# Helical contacts between a minibinder and a DUF86 protein

A leucine near the start of a helix stands out among its polar neighbors on the target, a DUF86 domain-containing protein from Methylococcaceae. The surrounding site combines small hydrophobic patches with several glutamates and arginines, and an 82-residue minibinder is modelled against it.

Target sequence: MSQMLLQTIEEAGVAVLTLCEGIEESEFAKSRLTRQEVCRQLGILGVAAHGLAPSMQAALPEIDWASWSNMAESEAKDNPRLWQVISVLVPETLMWLRVYRNQQPELFRTASV

Starting binder: MTLKELLEELSEVLDELLSASEEEKEEAKNELIEVLEKIIKYNSRAIPLKDLVKRFLDDDDNIEEVVKIMRRFIKKVEKELQ

Co-folded model of the target and the binder:
């Protein structure tokens, strides 16, 4: 269901921000557990984004869905731009989810009942 | 208890974990999980911290980095409360 996938995306993104709070790229590079857990969460995020229906992705066009889908297919730990994903892509994705949650809350509701 | 009091308790349990003897370590890890579960009710951003304990603290070599991550979280949330 798209609503559950959007929730998974948001929760994984928030986890990445929590783990990286207060650190810079050099500290991140030296922090084995932080890197390991962040990469796990980015994988969860990427799989959820890849599973999201194209029509739902088109409804939130500011989010870079192609970048997230690529992470579902490869190891985040091997991404040479990993810090840019953490410091730019994740915050931007979460910001747009917040905008759309406020403007179009119907996208985030369970459709059944 | 308030969220501020729970963060103080978290800081104390982290100190206990760092100084725990081998016999004391499992209880310190259990206390850590209990405090984190209470904090999660106020701030769901703590959920990843509970996962870190469950996934990584069986290996004592991980204790220092886990504590460091949690102290950054404490500092961040305390700043937000001000």
């Amino acid at each position: 269901m798209s609503q559950m996938l959007l929730q998974t995306i948001e929760e994984a993104g928030v986890a990445v921000l929590t783990l990286c709070e207060g650190i810079e790229e050099s500290e991140f590079a030296k922090s084995r557990l932080t890197r390991q857990e962040v990469c796990r969460q980015l994988g969860i995020l990427g799989v959820a984004a890849h599973g999201l229906a194209p029509s739902m992705q088109a409804a939130l066009p500011e989010i870079d869905w192609a970048s997230w889908s690529n992470m579902a297919e490869s190891e985040a730990k091997d991404n040479p731009r990993l810090w840019q994903v953490i410091s730019v892509l994740v915050p931007e994705t979460l910001m747009w989810l917040r905008v759309y949650r406020n403007q179009q809350p119907e996208l985030f509701r369970t459709a059944s009942v | 208890m308030t969220l501020k009091e729970l963060l103080e308790e978290l800081s104390e349990v982290l100190d206990e974990l760092l100084s725990a003897s081998e016999e004391e370590k499992e209880e310190a890890k259990n206390e850590l999980i209990e405090v984190l579960e209470k904090i999660i009710k106020y701030n769901s951003r703590a959920i990843p911290l509970k996962d870190l304990v469950k996934r990584f603290l069986d290996d004592d070599d991980n204790i220092e980095e886990v504590v460091k991550i949690m102290r950054r979280f404490i500092k961040k949330v305390e700043k937000e409360l001000q």

The structures and all changes in binding described here are computed predictions, and none has been measured.

In the starting model, binder helix 3 runs past target A15, T18, L19 and E37, while helix 4 reaches target E21, E27 and the S31–T34 segment. Both helices touch the leucine, target L33. Each mutant is built on, and compared with, the best design so far, called the current lead. Target residues are labelled as such, and all others belong to the binder.

## Around target L33 and E37

With I47K/V66L, predicted binding is improved. V66 on helix 4 only grazes target L33, whereas the longer leucine rests against it, plausibly covering more hydrophobic surface. Position 47 on helix 3 has no steady contact before or after. Elsewhere, R45 trades a hydrogen bond to target T18 for a salt bridge with target E21. The share of each substitution is unresolved, and both enter the current lead.

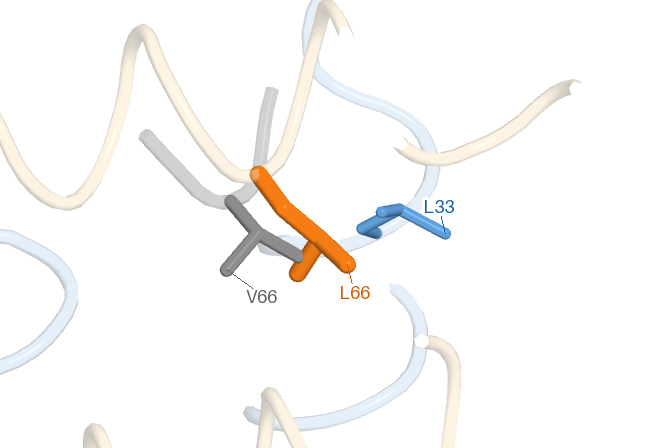
V66L beside target L33, with the old side chain in gray, the new one in orange and target residues in blue. Each close-up shows one of several predicted models, with close polar atoms joined by dashes; a bond that most other predictions lack is treated as absent in the text.

The L52W/E65R mutant shows sharply reduced predicted binding and yields no reliable bound structure. In the lead, L52 on helix 3 lies against target E37. E65 on helix 4 hydrogen-bonds to target S31 and the backbone of target R32 and L33. A carboxylate suits the backbone NH groups at the start of a helix, and arginine cannot accept their hydrogen bonds, although the bulk of tryptophan may also contribute.

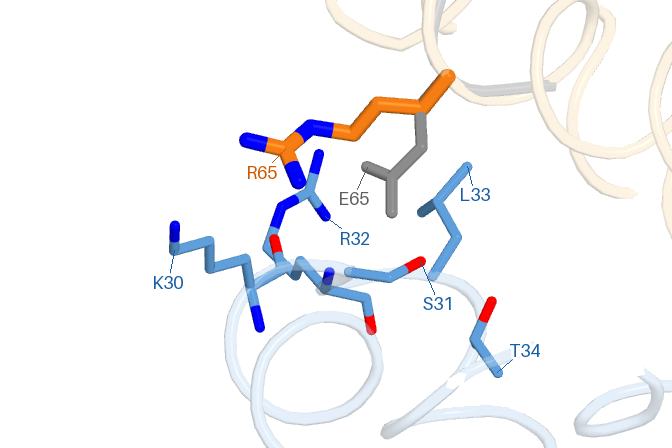
E65R overlaid on the lead's pose, beside target residues K30 to T34.

E65I alone also leaves predicted binding greatly reduced, with no dependable pose. Isoleucine could in principle pack against target S31 and L33 as the glutamate does, but its side chain forms no hydrogen bonds. The polar contacts of E65 therefore appear to anchor helix 4.

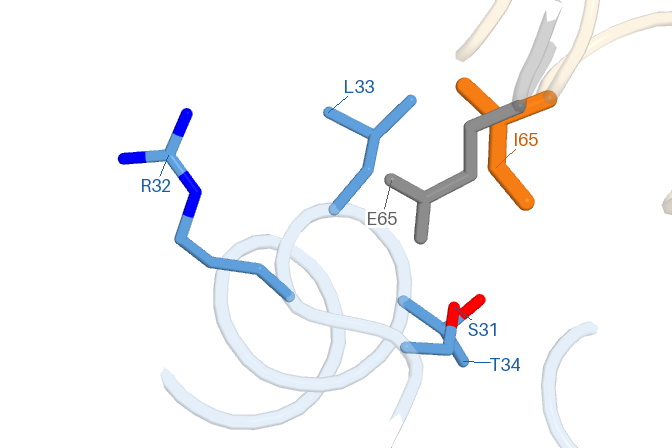
E65I next to target S31, R32, L33 and T34.

For L52Y, predicted binding is strongly reduced. The tyrosine keeps the contact with target E37, reaches target L19 and L33, and hydrogen-bonds to the backbone of target T34. These added contacts do not explain the loss. One possibility, also consistent with the tryptophan mutant, is that an aromatic ring is too large for this central position.

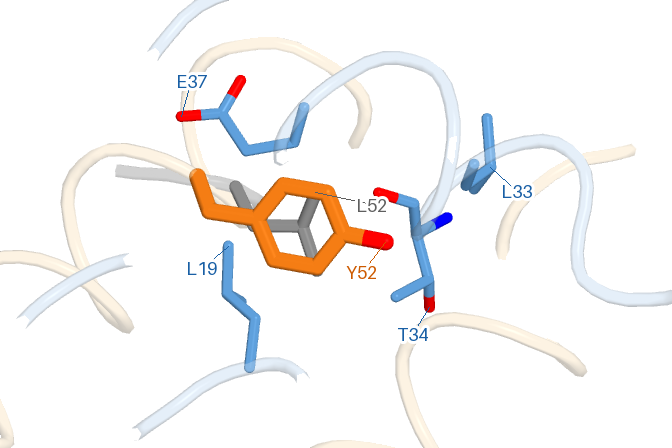
L52Y among target L19, L33, T34 and E37.

## The T18–E21 edge

K76L gives improved predicted binding and joins the current lead. K76 on helix 4 both packs against target E21 and forms a salt bridge with it. Leucine retains only the packing, while nearby F73 settles against target T18. An exposed salt bridge can be worth little because water competes for both charges, so a nonpolar, helix-favoring residue may serve better here.

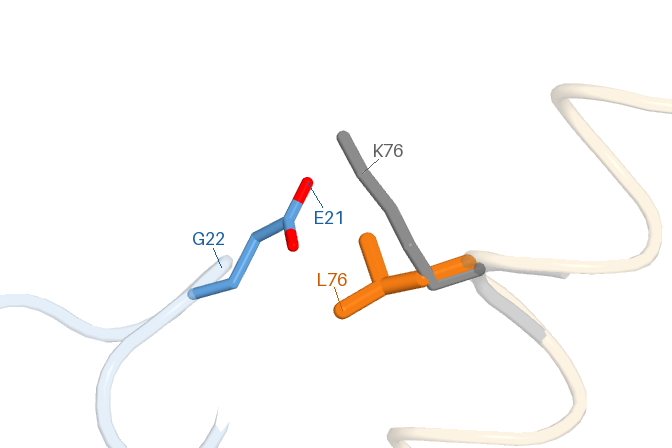
K76L beside target E21 and G22.

When I69Y/F73H is introduced on helix 4, predicted binding is heavily reduced. I69 lightly touches target S31, L33 and T34, whereas tyrosine presses on target T34 and hydrogen-bonds to the backbone of target L19. Histidine largely gives up the packing of F73 on target T18. E65 also loses its contacts with target S31, suggesting that the pair disturbs the seating of the helix.

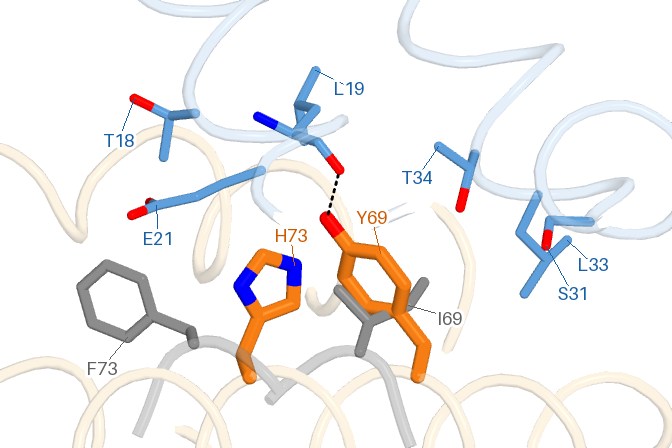
I69Y/F73H with target T18, L19, E21, S31, L33 and T34.

## Charged contacts and their neighbors

In the R55V/E64P mutant, predicted binding is reduced. R55 on helix 3 forms a salt bridge with target E37 and lies along target R40 despite their like charges. The short valine scarcely reaches target E37. Position 64 has no steady target contact with either side chain, but proline could distort helix 4, so either substitution may contribute.

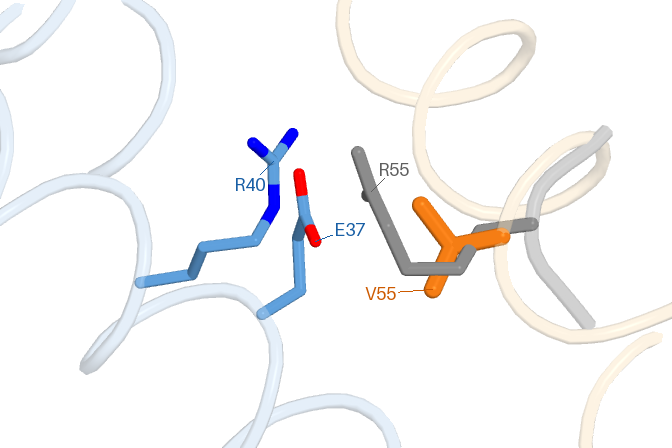
R55V near target E37 and R40.

Predicted binding for R55Q/R72S is severely reduced, and the binder cannot be placed with confidence. R72 on helix 4 normally packs against target I23 and pairs with target E27. Serine is too short to do either, and glutamine lacks the charge that pairs R55 with target E37. Removing a salt bridge from each helix at once is a likely cause.

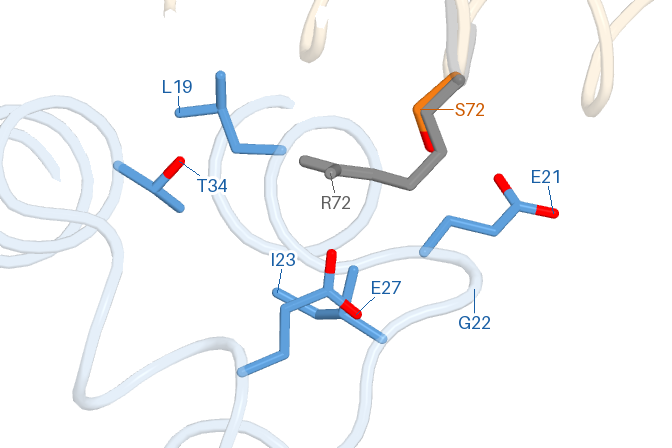
R72S superposed on the lead's pose, with target L19, E21, G22, I23, E27 and T34.

R45P/F56M likewise results in greatly reduced predicted binding, without a credible pose. At one end of helix 3, proline removes the salt bridge from R45 to target E21 and constrains the backbone. Toward the other, flexible methionine replaces the ring that covers target L33 and Q36. The two effects cannot be separated.

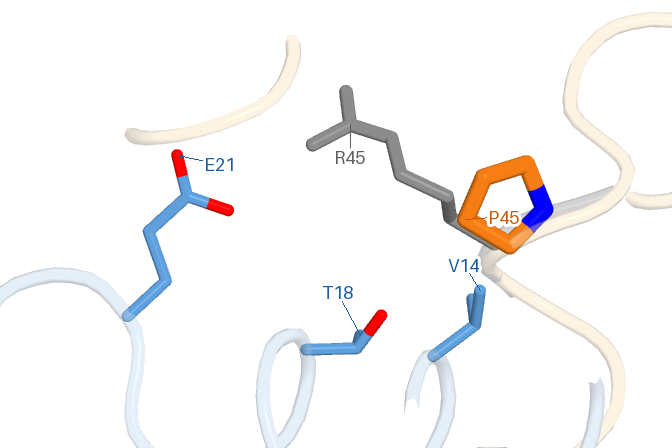
R45P laid onto the lead's pose, near target V14, T18 and E21.

On its own, F73I leads to reduced predicted binding. Phenylalanine packs against target T18, which isoleucine only brushes, and the salt bridge between R72 and target E27 disappears. P48 gains contacts with target T18 and L19, evidently without compensating. Since histidine also contacts this spot poorly, position 73 seems to need both reach and hydrophobicity.

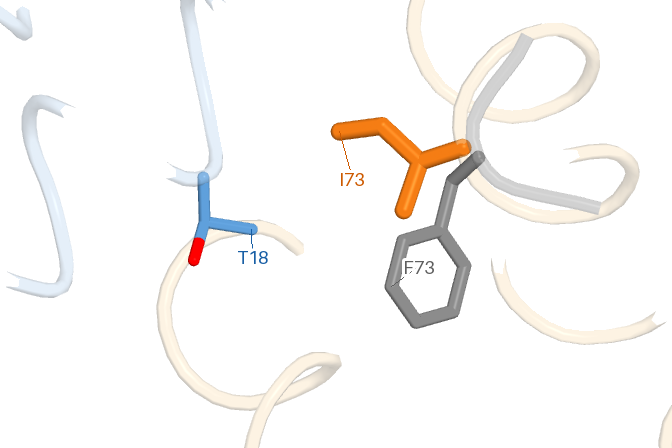
F73I beside target T18.

Tested alone, R55V leaves predicted binding sharply reduced, and no trustworthy pose emerges. This isolates position 55 and suggests that the arginine's contacts with target E37 and R40 matter, though valine is also a poor helix former. The contacts do not explain why the same substitution costs less alongside E64P.

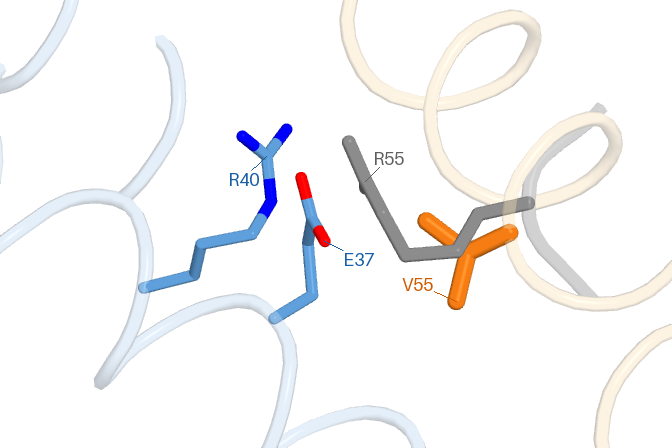
The single substitution R55V, with target E37 and R40.

## Across helices 3 and 4

For L49G/E65L/I69P/L76Y, predicted binding is drastically reduced and the pose is uncertain. Leucine cannot reproduce the hydrogen bonds of E65, a loss that the isoleucine mutant suggests is sufficient. Glycine and proline replace residues that touch the target only lightly, but may destabilize both helices. Nothing can be concluded about tyrosine facing target E21.

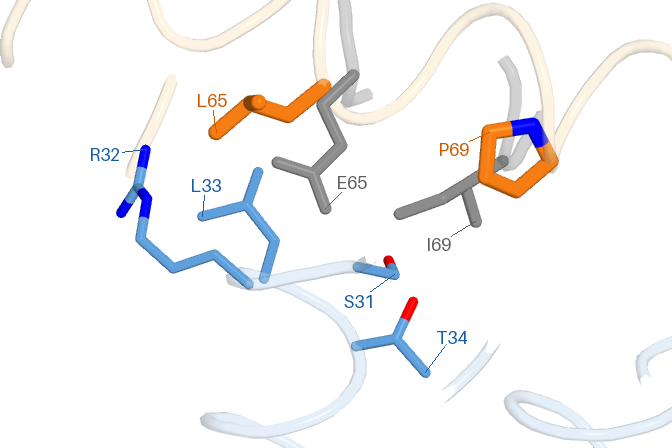
E65L and I69P overlaid on the lead's pose, beside target S31, R32, L33 and T34.

The combination L49M/D51E/F56Y/V77R shows improved predicted binding. M49 packs against target T18 and L19, where leucine only skims target T18. Y56 preserves the ring's contacts with target L33 and Q36 and adds packing and a hydrogen bond to target E37. R77 on helix 4 forms a salt bridge with target E21, which valine cannot, while position 51 still has no steady contact. No single substitution can be credited, and all four pass into the current lead.

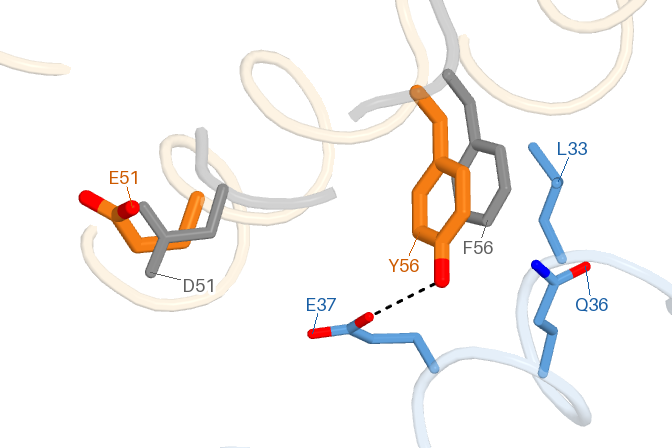
F56Y and D51E, shown with target L33, Q36 and E37.

With K47D/E80D, predicted binding is essentially unchanged, so the lead is retained. K47 is barely in contact with target E11, and E80 on helix 4 sits near the like-charged target E21. Neither aspartate makes a steady contact. Both positions may be peripheral, or a small loss at one may offset relieved repulsion at the other.

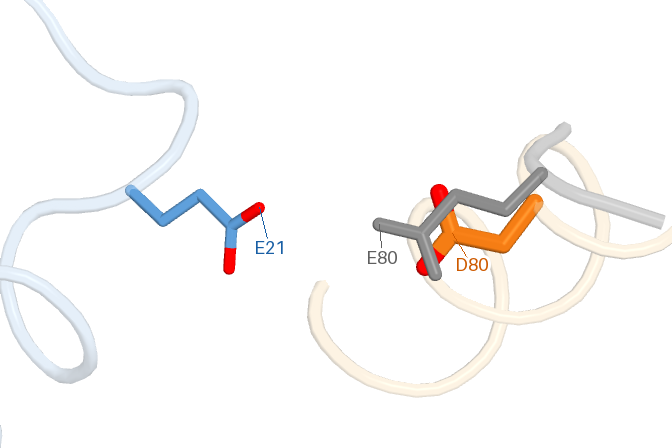
E80D near target E21.

Predicted binding is reduced in the R45N/Y56W mutant. R45 packs against and hydrogen-bonds to target T18 and pairs with target E21, whereas asparagine only grazes target V14 and T18. Tryptophan keeps the contact with target L33 but loses those with target Q36 and E37, including the hydrogen bond. Either loss could account for the result.

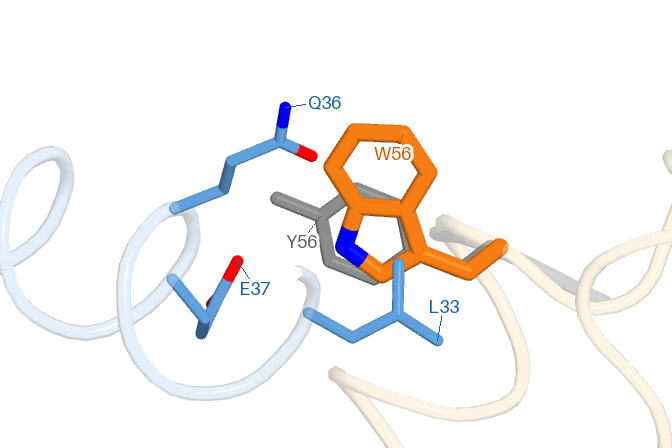
Y56W beside target L33, Q36 and E37.

R55S/R77Q also produces reduced predicted binding. Serine hardly touches target E37, and glutamine makes no steady contact, so the salt bridges to target E37 and E21 are both lost. R72 separates from target E27 as well. The result fits a preference for positive side chains opposite these glutamates.

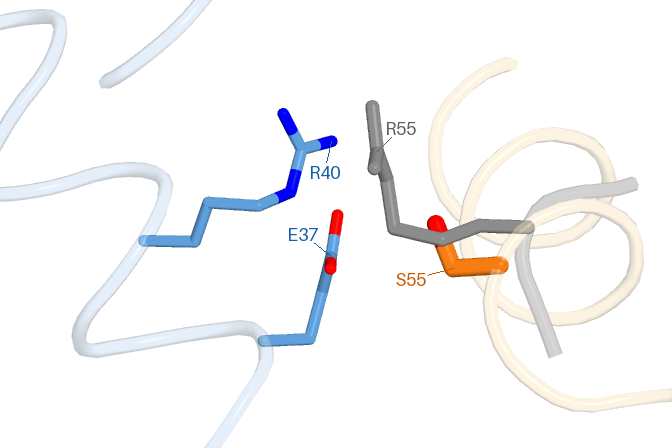
R55S with target E37 and R40.

## The periphery of the site

P48L/N62L leaves predicted binding about the same and is not carried forward. L48 on helix 3 adds target L19 to the proline's contacts with target A15 and T18, but M49 loses its packing on that patch. L62 on helix 4 still touches target L33 and replaces a hydrogen bond to target R32 with packing. The substitutions appear to exchange contacts with little net gain.

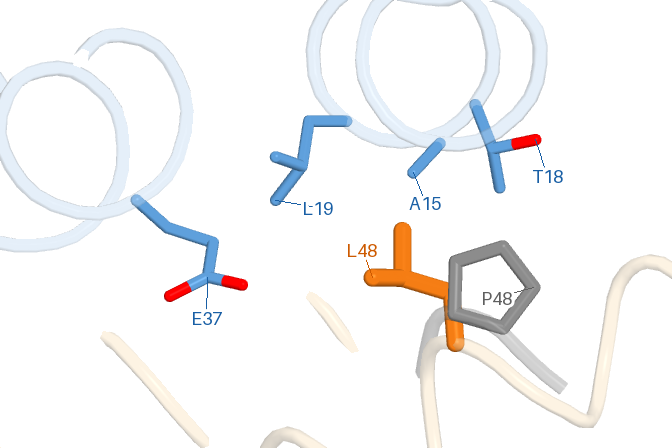
P48L among target A15, T18, L19 and E37.

For K29R/N43D, predicted binding is improved, and the mutant becomes the current lead. Neither position 29 on helix 2 nor position 43 in a loop has a steady target contact, before or after. Elsewhere, E51 gains a salt bridge with target R40 and E65 gains hydrogen bonds to target T34. R45 meanwhile loses its salt bridge, and M49 its packing. The effect is presumably indirect, and the contacts do not identify its cause.

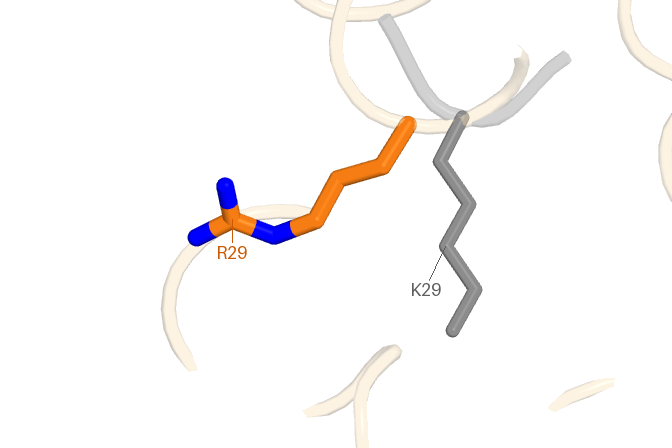
K29R on the binder, with no target residue close enough to be drawn.

## The assembled interface

The best design overall carries K29R/N43D/I47K/L49M/D51E/F56Y/V66L/K76L/V77R. Its predicted binding is greatly improved over the starting binder, and its interface is modelled with confidence.

Final binder: MTLKELLEELSEVLDELLSASEEEKEEARNELIEVLEKIIKYDSRAKPMKELVKRYLDDDDNIEELVKIMRRFIKLREKELQ

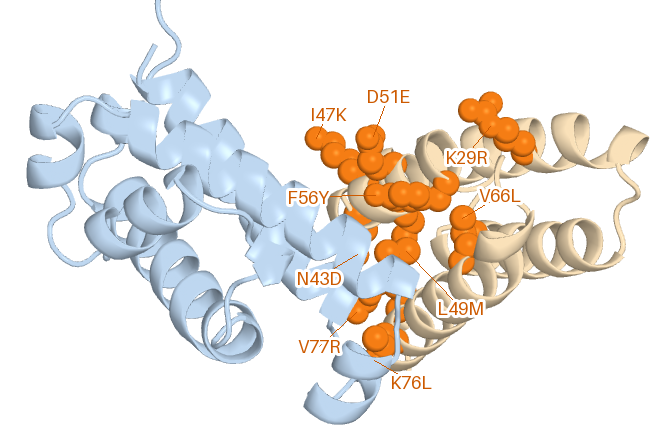
The final complex, with the target in pale blue, the binder in pale orange and side chains that differ from the start as orange spheres.

On helix 4, the predictions favor a glutamate at 65 to accept hydrogen bonds from the target S31–T34 segment, and a phenylalanine at 73 against target T18. Leucine is preferred to lysine at 76, beside target E21. The best design also places R72 against target I23 and E27, and R77 opposite target E21, although neither is tested alone.

On helix 3, they favor leucine at 52, between target L19 and E37, and a ring at 56 over target L33 and Q36, with tyrosine also able to hydrogen-bond to target E37. Arginine is preferred at 55, where every replacement occurs in a mutant with reduced predicted binding. In the final model it packs on target R40, though its salt bridge to target E37 is absent. Positions 47, 48, 62 and 80 appear more tolerant.

The predictions disfavor aromatic bulk at 52, hydrophobic or positive residues at 65, short or neutral residues at 55, and smaller side chains at 73. Mutants that introduce proline also fare poorly, though always alongside other substitutions. Overall, the modelled site favors well-placed polar anchors and closely fitted hydrophobic side chains over simply adding contacts.